The binder covers a patch of β-strands and loops on a DUF5342 family protein from Bacillaceae, where phenylalanine, methionine and isoleucine side chains lie among polar and positively charged ones.

Target sequence: MFQNFEVKPMFENQYHQRHQFSLKMKGHTYQGIFRNGKIQWFHPTPQSKLEKKVVQQVETKVNDLMTRHLA

Starting design, a helical minibinder of 86 residues: MSLKEFFESDDYKIVRFFVEDKLKYGDQTEDQIKDIVEFFKDFAEILPKKIRKEFLSFIDEFESGKISFKELLEKLIKLFEKYENQ

All structures and outcomes here are computed predictions, and real binding may differ. Each variant is compared with the parent sequence, meaning the best design so far. Target residues are labelled as such, and all others belong to the binder.

## Variant 1: Asp10, Ile36, Phe39

Problem: Asp10 in helix 2 forms a salt bridge with target Lys8. In helix 3, Ile36 grazes target Gln40, and Phe39 rests against target Met10, Phe11, Arg18 and Ile33. Do Asp10 to Glu, Ile36 to Trp and Phe39 to His reduce predicted affinity?

Solution: Yes, they reduce it sharply in the prediction, and the parent sequence stays. No reliable bound arrangement emerges. A polar histidine among hydrophobic groups or a bulky tryptophan could be responsible.

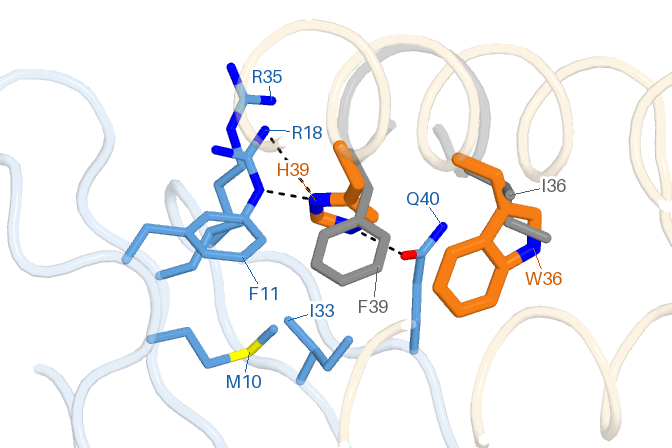
Phe39 to His and Ile36 to Trp (old side chains gray, new ones orange), with target residues including Phe11, Ile33 and Gln40 in blue. These views use one predicted model apiece and draw its polar contacts as dashes; only those that persist from model to model count as bonds in the text.

## Variant 2: Phe58

Problem: Phe58 in helix 4 has no lasting contact with the target. How does Phe58 to His change binding?

Solution: It leaves predicted binding about as is, and is not kept. Histidine also stays off the interface, which probably explains the result.

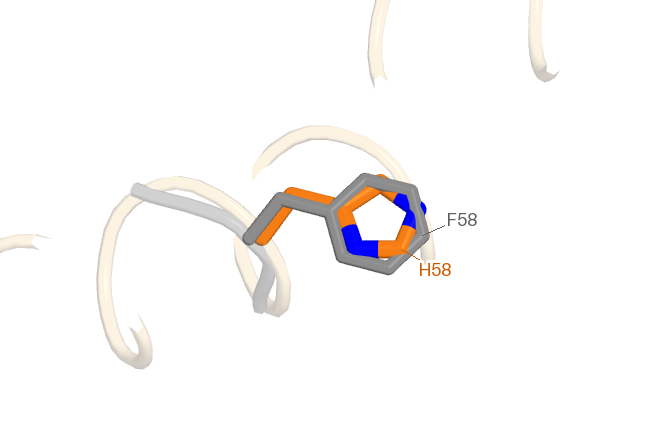
Phe58 to His, with no target residue near enough to draw.

## Variant 3: Glu45

Problem: Glu45 in helix 3 brushes target Gln14 and His16. Does Glu45 to Leu help or hurt?

Solution: Neither, as modelled, so the parent sequence stands. Leucine makes the same faint contacts, apparently too peripheral to bury much hydrophobic surface.

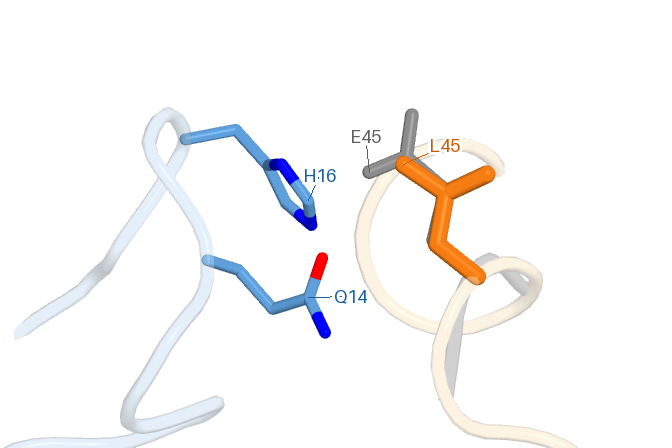
Glu45 to Leu beside target Gln14 and His16.

## Variant 4: Ile36

Problem: Ile36 only just reaches target Gln40. Does Ile36 to Gln reduce the binder's affinity?

Solution: No, predicted affinity stays about level, and the edit is dropped. Glutamine could form a hydrogen bond, but it meets target Gln40 as lightly as isoleucine does.

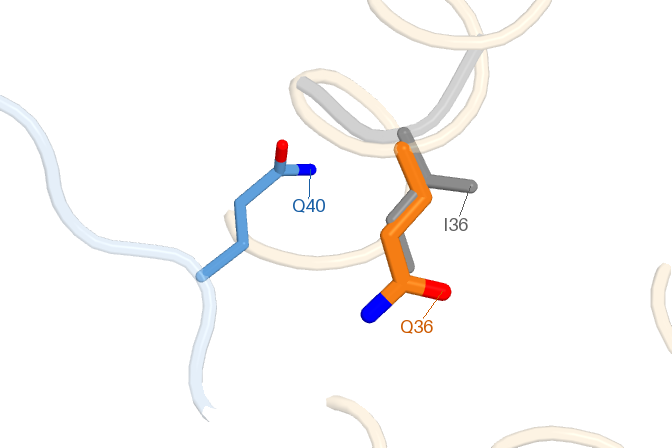
Ile36 to Gln beside target Gln40.

## Variant 5: Asp11, Ile36, Phe43

Problem: Asp11 in helix 2 lies against target Met10 and Phe11 and hydrogen-bonds to the latter's backbone. In helix 3, Ile36 skims target Gln40 and Phe43 meets target Phe11. Explain briefly how Asp11 to Ser, Ile36 to Thr and Phe43 to Tyr change binding.

Solution: They erode predicted binding severely and are discarded. Tyr43 retains its contact and Thr36 hydrogen-bonds to target Gln40, but Ser11 merely grazes target Met10. Val15 also leaves target Phe11, and Lys22 trades its bond to target Trp41 for one to target Gln40. Losing the backbone hydrogen bonds plausibly outweighs the gains.

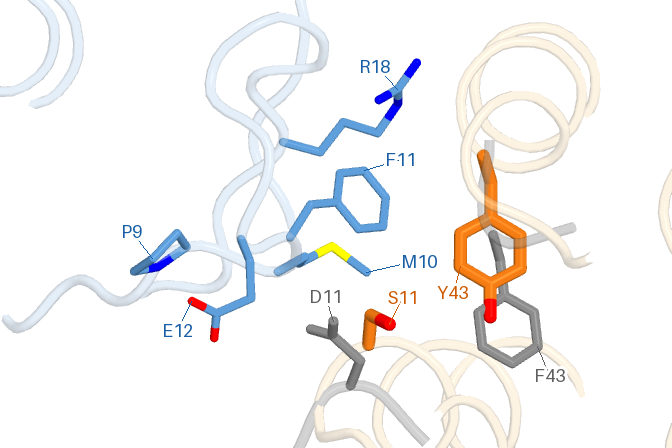
Asp11 to Ser and Phe43 to Tyr near target Met10, Phe11 and Arg18.

## Variant 6: Ile14, Phe43, Glu45

Problem: Ile14 in helix 2 sits against target Met10 and Gln20, Phe43 touches target Phe11, and Glu45 brushes target Gln14 and His16. Do Ile14 to Met, Phe43 to Gln and Glu45 to Ser help or hurt?

Solution: They hurt predicted binding badly, so the parent sequence stays. The complex is too uncertain to show contacts. Putting a polar amide beside target Phe11 is one possible cause, though no edit is isolated.

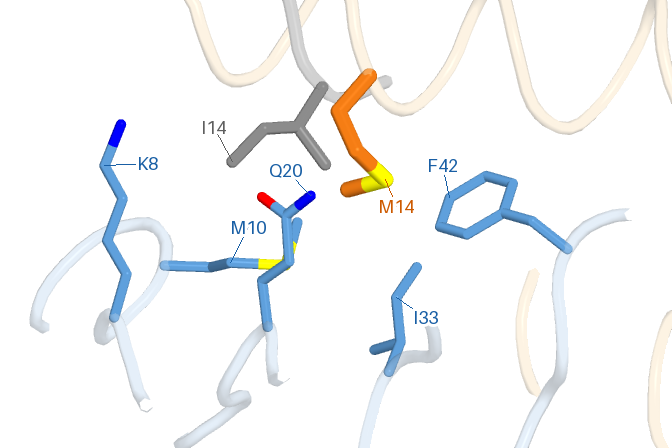
Ile14 to Met near target Lys8, Met10 and Gln20.

## Variant 7: Glu38

Problem: Glu38 in helix 3 makes glancing contact with target Arg18. Does Glu38 to Arg reduce affinity?

Solution: Yes, it reduces predicted affinity and is not kept. The contact remains slight, so packing offers no explanation. The likely cause is electrostatic, since a positive charge replaces a negative one near a target arginine.

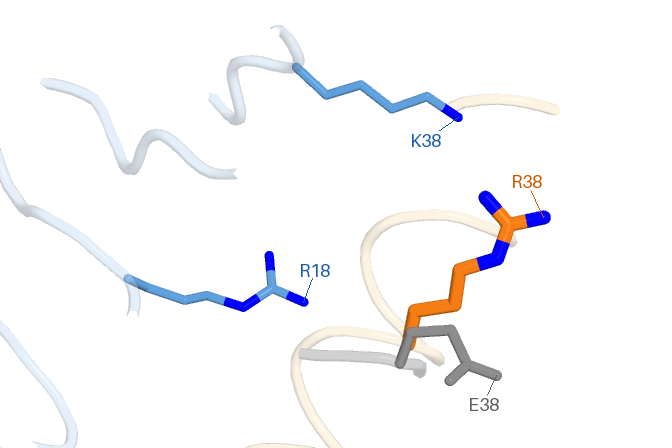
Glu38 to Arg near target Arg18 and Lys38.

## Variant 8: Asp21, Lys22, Glu38

Problem: In helix 2, Asp21 lies against target Phe42 and His43, hydrogen-bonding to the histidine's backbone and side chain, while Lys22 bonds to the backbone of target Trp41. Glu38 grazes target Arg18. How do Asp21 to Pro, Lys22 to Val and Glu38 to Lys change binding?

Solution: They erode modelled binding heavily and are dropped. The binder cannot be placed with confidence. Proline and valine side chains cannot make those hydrogen bonds, proline can distort a helix, and lysine repeats the charge reversal, so all three may contribute.

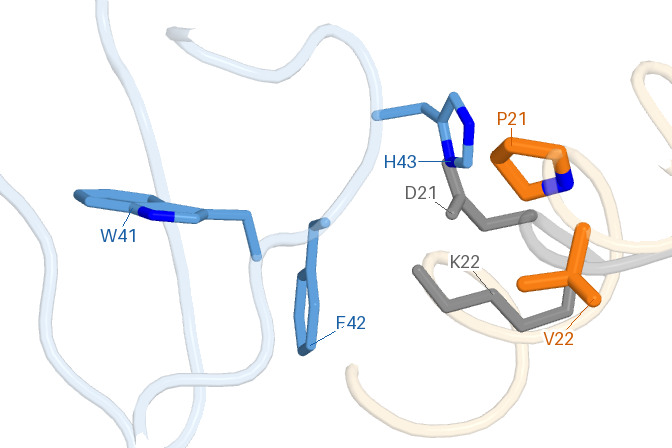
Asp21 to Pro and Lys22 to Val beside target Trp41, Phe42 and His43.

## Variant 9: Val15, Phe17, Phe39

Problem: In helix 2, Val15 touches target Phe11 and Phe17 touches target Phe42. Phe39 contacts target Met10, Phe11, Arg18 and Ile33. Do Val15 to Phe, Phe17 to Lys and Phe39 to Leu help or hurt?

Solution: Neither, by prediction, and the parent sequence remains. Phe15 has no stable contact, Lys17 keeps target Phe42 and hydrogen-bonds to target Gln31, and Leu39 meets target Ile33 and Arg35. Gains and losses may cancel.

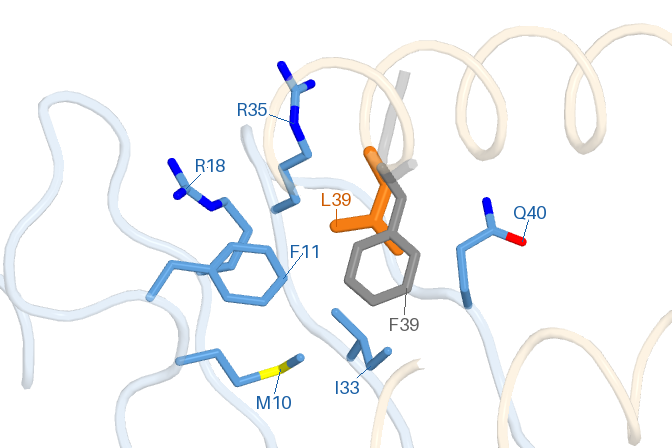
Phe39 to Leu near target Phe11, Ile33 and Arg35.

## Variant 10: Val15, Phe17, Tyr25

Problem: Along helix 2, Val15, Phe17 and Tyr25 rest on target Phe11, Phe42 and His43, respectively. Do Val15 to Ala, Phe17 to Tyr and Tyr25 to Phe reduce affinity?

Solution: No, computed affinity is little changed, and the edits are set aside. Ala15 loses its contact, while both rings keep their partners. This suggests that neither the Val15 contact nor the Tyr25 hydroxyl is essential.

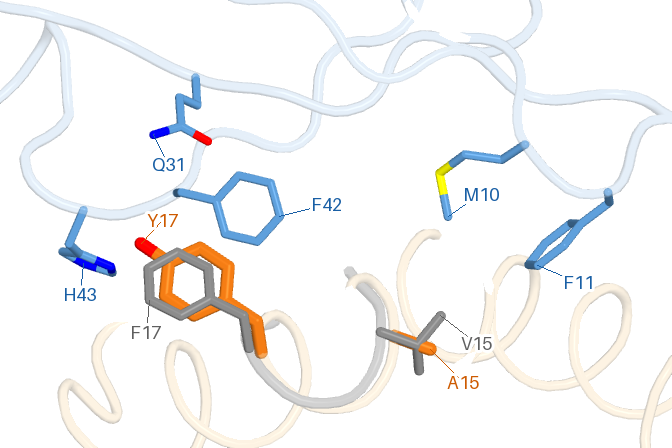
Phe17 to Tyr and Val15 to Ala near target Phe11, Gln31 and Phe42.

## Variant 11: Phe39

Problem: Phe39 reaches from helix 3 to target Met10, Phe11, Arg18 and Ile33. Explain how Phe39 to Leu alone changes binding.

Solution: It boosts predicted binding, and this variant becomes the parent sequence. Leucine keeps target Arg18 and Ile33. Asp35 shifts its salt bridge from target Lys38 to target Arg18, and both its side chain and the Gln32 backbone gain hydrogen bonds to target Gln40. A smaller residue that is still hydrophobic may let helix 3 settle better, a benefit perhaps masked by the other edits in variant 9.

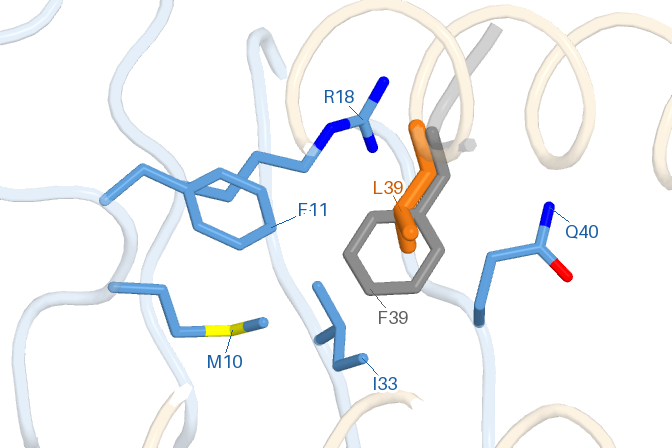
Phe39 to Leu near target Arg18, Ile33 and Gln40.

## Variant 12: Asp10

Problem: Asp10 lies against target Lys8 and pairs with its charge. Does Asp10 to Ser help or hurt?

Solution: Neither, as computed, and it is not carried forward. Serine loses touch with the target, while Asp11 picks up target Met10. The salt bridge seems dispensable, perhaps because water competes for both charges.

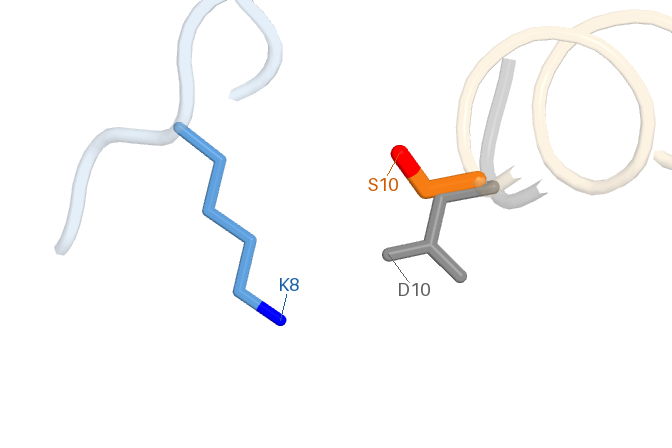
Asp10 to Ser beside target Lys8.

## Variant 13: Phe17, Phe18, Ile46

Problem: In helix 2, Phe17 meets target Phe42, and Phe18 nestles among target Ile33, Gln40 and Phe42. Ile46 in helix 3 touches target Phe11 and Gln14. Do Phe17 to Val, Phe18 to Ala and Ile46 to Met reduce affinity?

Solution: Yes, expected affinity falls steeply, and the parent sequence stays. Val17 and Ala18 reach only target Phe42, Met46 only target Phe11, and Asp35 loses its bonds to target Arg18 and Gln40. The space vacated by the Phe18 ring is the leading suspect, though that edit is not tested alone.

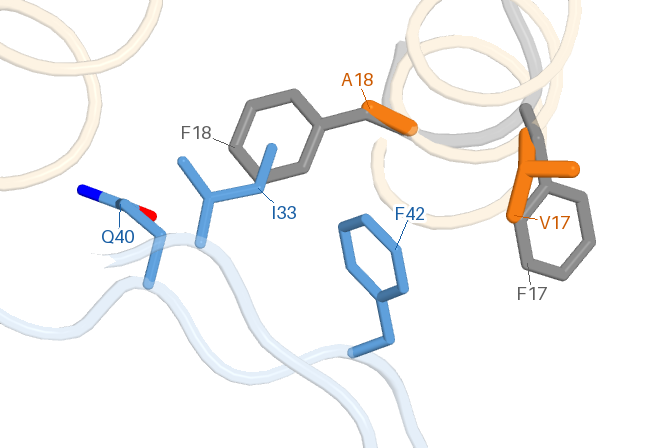
Phe18 to Ala and Phe17 to Val beside target Ile33, Gln40 and Phe42.

## Variant 14: Asp11, Phe18, Tyr25

Problem: Asp11 bonds to the backbone of target Phe11, Phe18 spans target Ile33, Gln40 and Phe42, and Tyr25 leans on target His43. How do Asp11 to Thr, Phe18 to Val and Tyr25 to Ala change binding?

Solution: They erode predicted binding greatly and are discarded. Thr11 bonds to the backbone of target Met10 instead, and Ala25 still meets target His43. Val18 retains only target Phe42, and Leu39 also leaves target Ile33. Uncovering that isoleucine may be costly, although the shifted hydrogen bond could matter too.

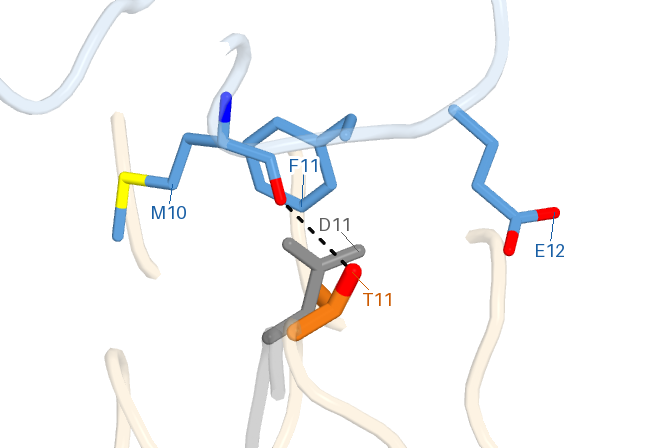
Asp11 to Thr beside target Met10, Phe11 and Glu12.

## Variant 15: Asp35, Glu45, Ile46

Problem: In helix 3, Asp35 pairs with target Arg18, touches target Lys38 and hydrogen-bonds to target Gln40. Glu45 skims target Gln14, and Ile46 contacts target Phe11 and Gln14. Do Asp35 to Val, Glu45 to Leu and Ile46 to Leu help or hurt?

Solution: They hurt modelled binding and are dropped. Both leucines preserve the earlier contacts, but Val35 simply rests on target Gln40, and Gln32 loses its backbone bond there. Since Glu45 to Leu alone is neutral in variant 3, the lost polar network is the likeliest cause.

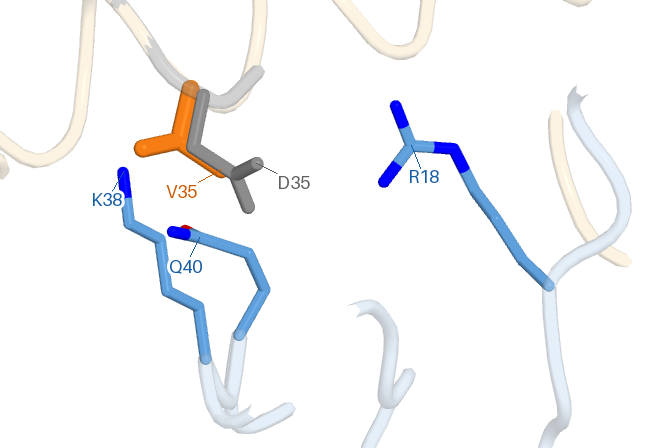
Asp35 to Val beside target Arg18, Lys38 and Gln40.

## Variant 16: Phe17, Asp27, Gln32

Problem: Phe17 touches target Phe42, Asp27 in a loop hydrogen-bonds to target His43, and the backbone of Gln32 in helix 3 bonds to target Gln40. Do Phe17 to Pro, Asp27 to Leu and Gln32 to Ala reduce affinity?

Solution: No, predicted affinity holds roughly steady, and the parent sequence is retained. Pro17 and Ala32 hardly reach the old partners, Leu27 disengages, and the Asp10 salt bridge disappears. The contacts do not explain why these losses cost so little.

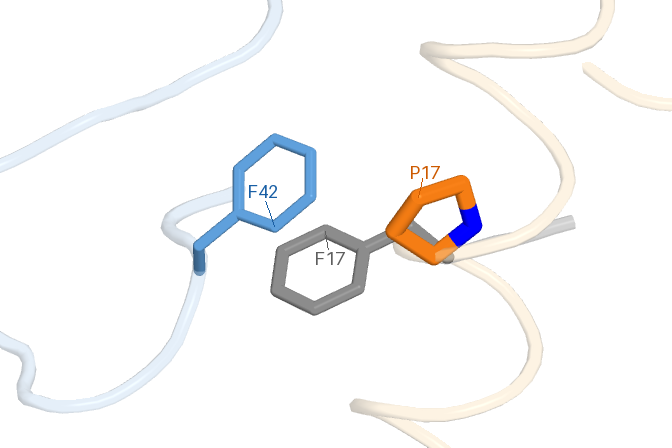
Phe17 to Pro beside target Phe42.

## Variant 17: Phe17, Asp42, Asp60

Problem: Phe17 rests on target Phe42. Asp42 in helix 3 touches target Phe11 and His16 and forms salt bridges with target Arg18 and Arg35. Asp60 in helix 4 is off the interface. Explain briefly how Phe17 to Pro, Asp42 to Asn and Asp60 to Ser change binding.

Solution: They boost predicted binding, and all three enter the parent sequence. Asn42 keeps target Phe11 and hydrogen-bonds to target Arg18, Pro17 grazes target Phe42, and Ser60 stays clear. Leu39 gains target Phe11 as Ile46 loses it, Gln32 settles against target Gln40, and Asp10 loses its salt bridge. Helix 3 may sit more favorably, but no single edit can take the credit.

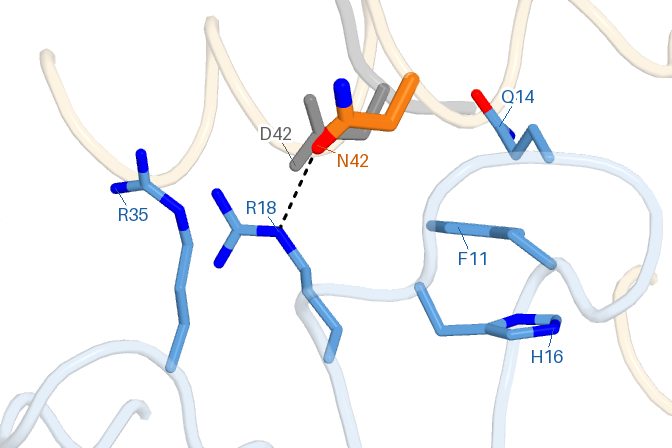
Asp42 to Asn near target Phe11, His16, Arg18 and Arg35.

## Variant 18: Ile51

Problem: Ile51 in helix 4 makes no persistent contact with the target. Does Ile51 to Met help or hurt?

Solution: Neither, in the prediction, and the edit is not kept. Methionine likewise stays off the interface, where one hydrophobic side chain presumably serves as well as the other.

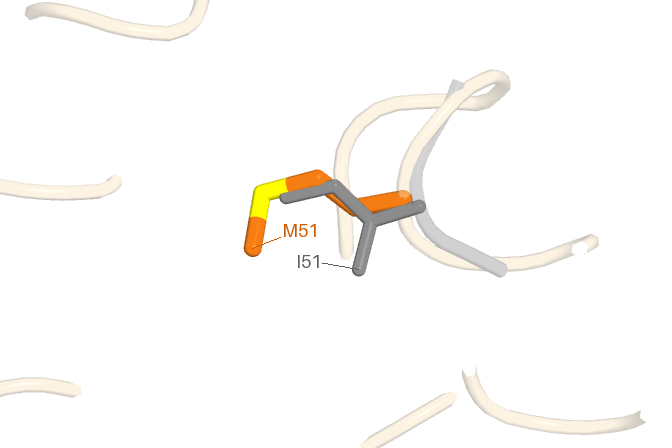
Ile51 to Met, with no target residue close enough to show.

## What the target wants

The best design carries Phe17 to Pro, Phe39 to Leu, Asp42 to Asn and Asp60 to Ser. It fares far better than the start in the predictions, and its interface is modelled with confidence.

Final sequence: MSLKEFFESDDYKIVRPFVEDKLKYGDQTEDQIKDIVELFKNFAEILPKKIRKEFLSFISEFESGKISFKELLEKLIKLFEKYENQ

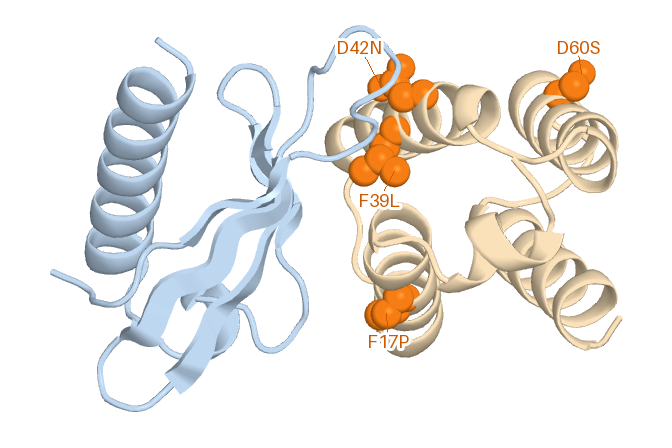
The final complex, with the target pale blue, the binder pale orange and side chains that differ from the start as orange spheres.

The predictions favor two helices that cover the target's hydrophobic patch. They keep a large ring, Phe18, on target Ile33 and Phe42, with Ile14 on target Met10 and Phe43 on target Phe11, though the evidence for these comes from combined edits. At binder position 39, an isolated edit favors leucine over phenylalanine.

Around that patch, they favor well-placed polar groups: Asp11, Asp21 and Lys22 bonding to the backbone of target Phe11, His43 and Trp41, respectively, and Asp35 engaging target Arg18, Arg35 and Gln40. Neutral asparagine suits binder position 42, at least alongside its companion edits, while binder positions 10, 15, 17 and 45 and the sampled sites in helix 4 tolerate change.

The predictions argue against a positive charge at binder position 38 and, less directly, against shrinking Phe18, putting polar side chains such as histidine at 39 or glutamine at 43, or removing the hydrogen-bonding groups of Asp11, Asp21, Lys22 and Asp35.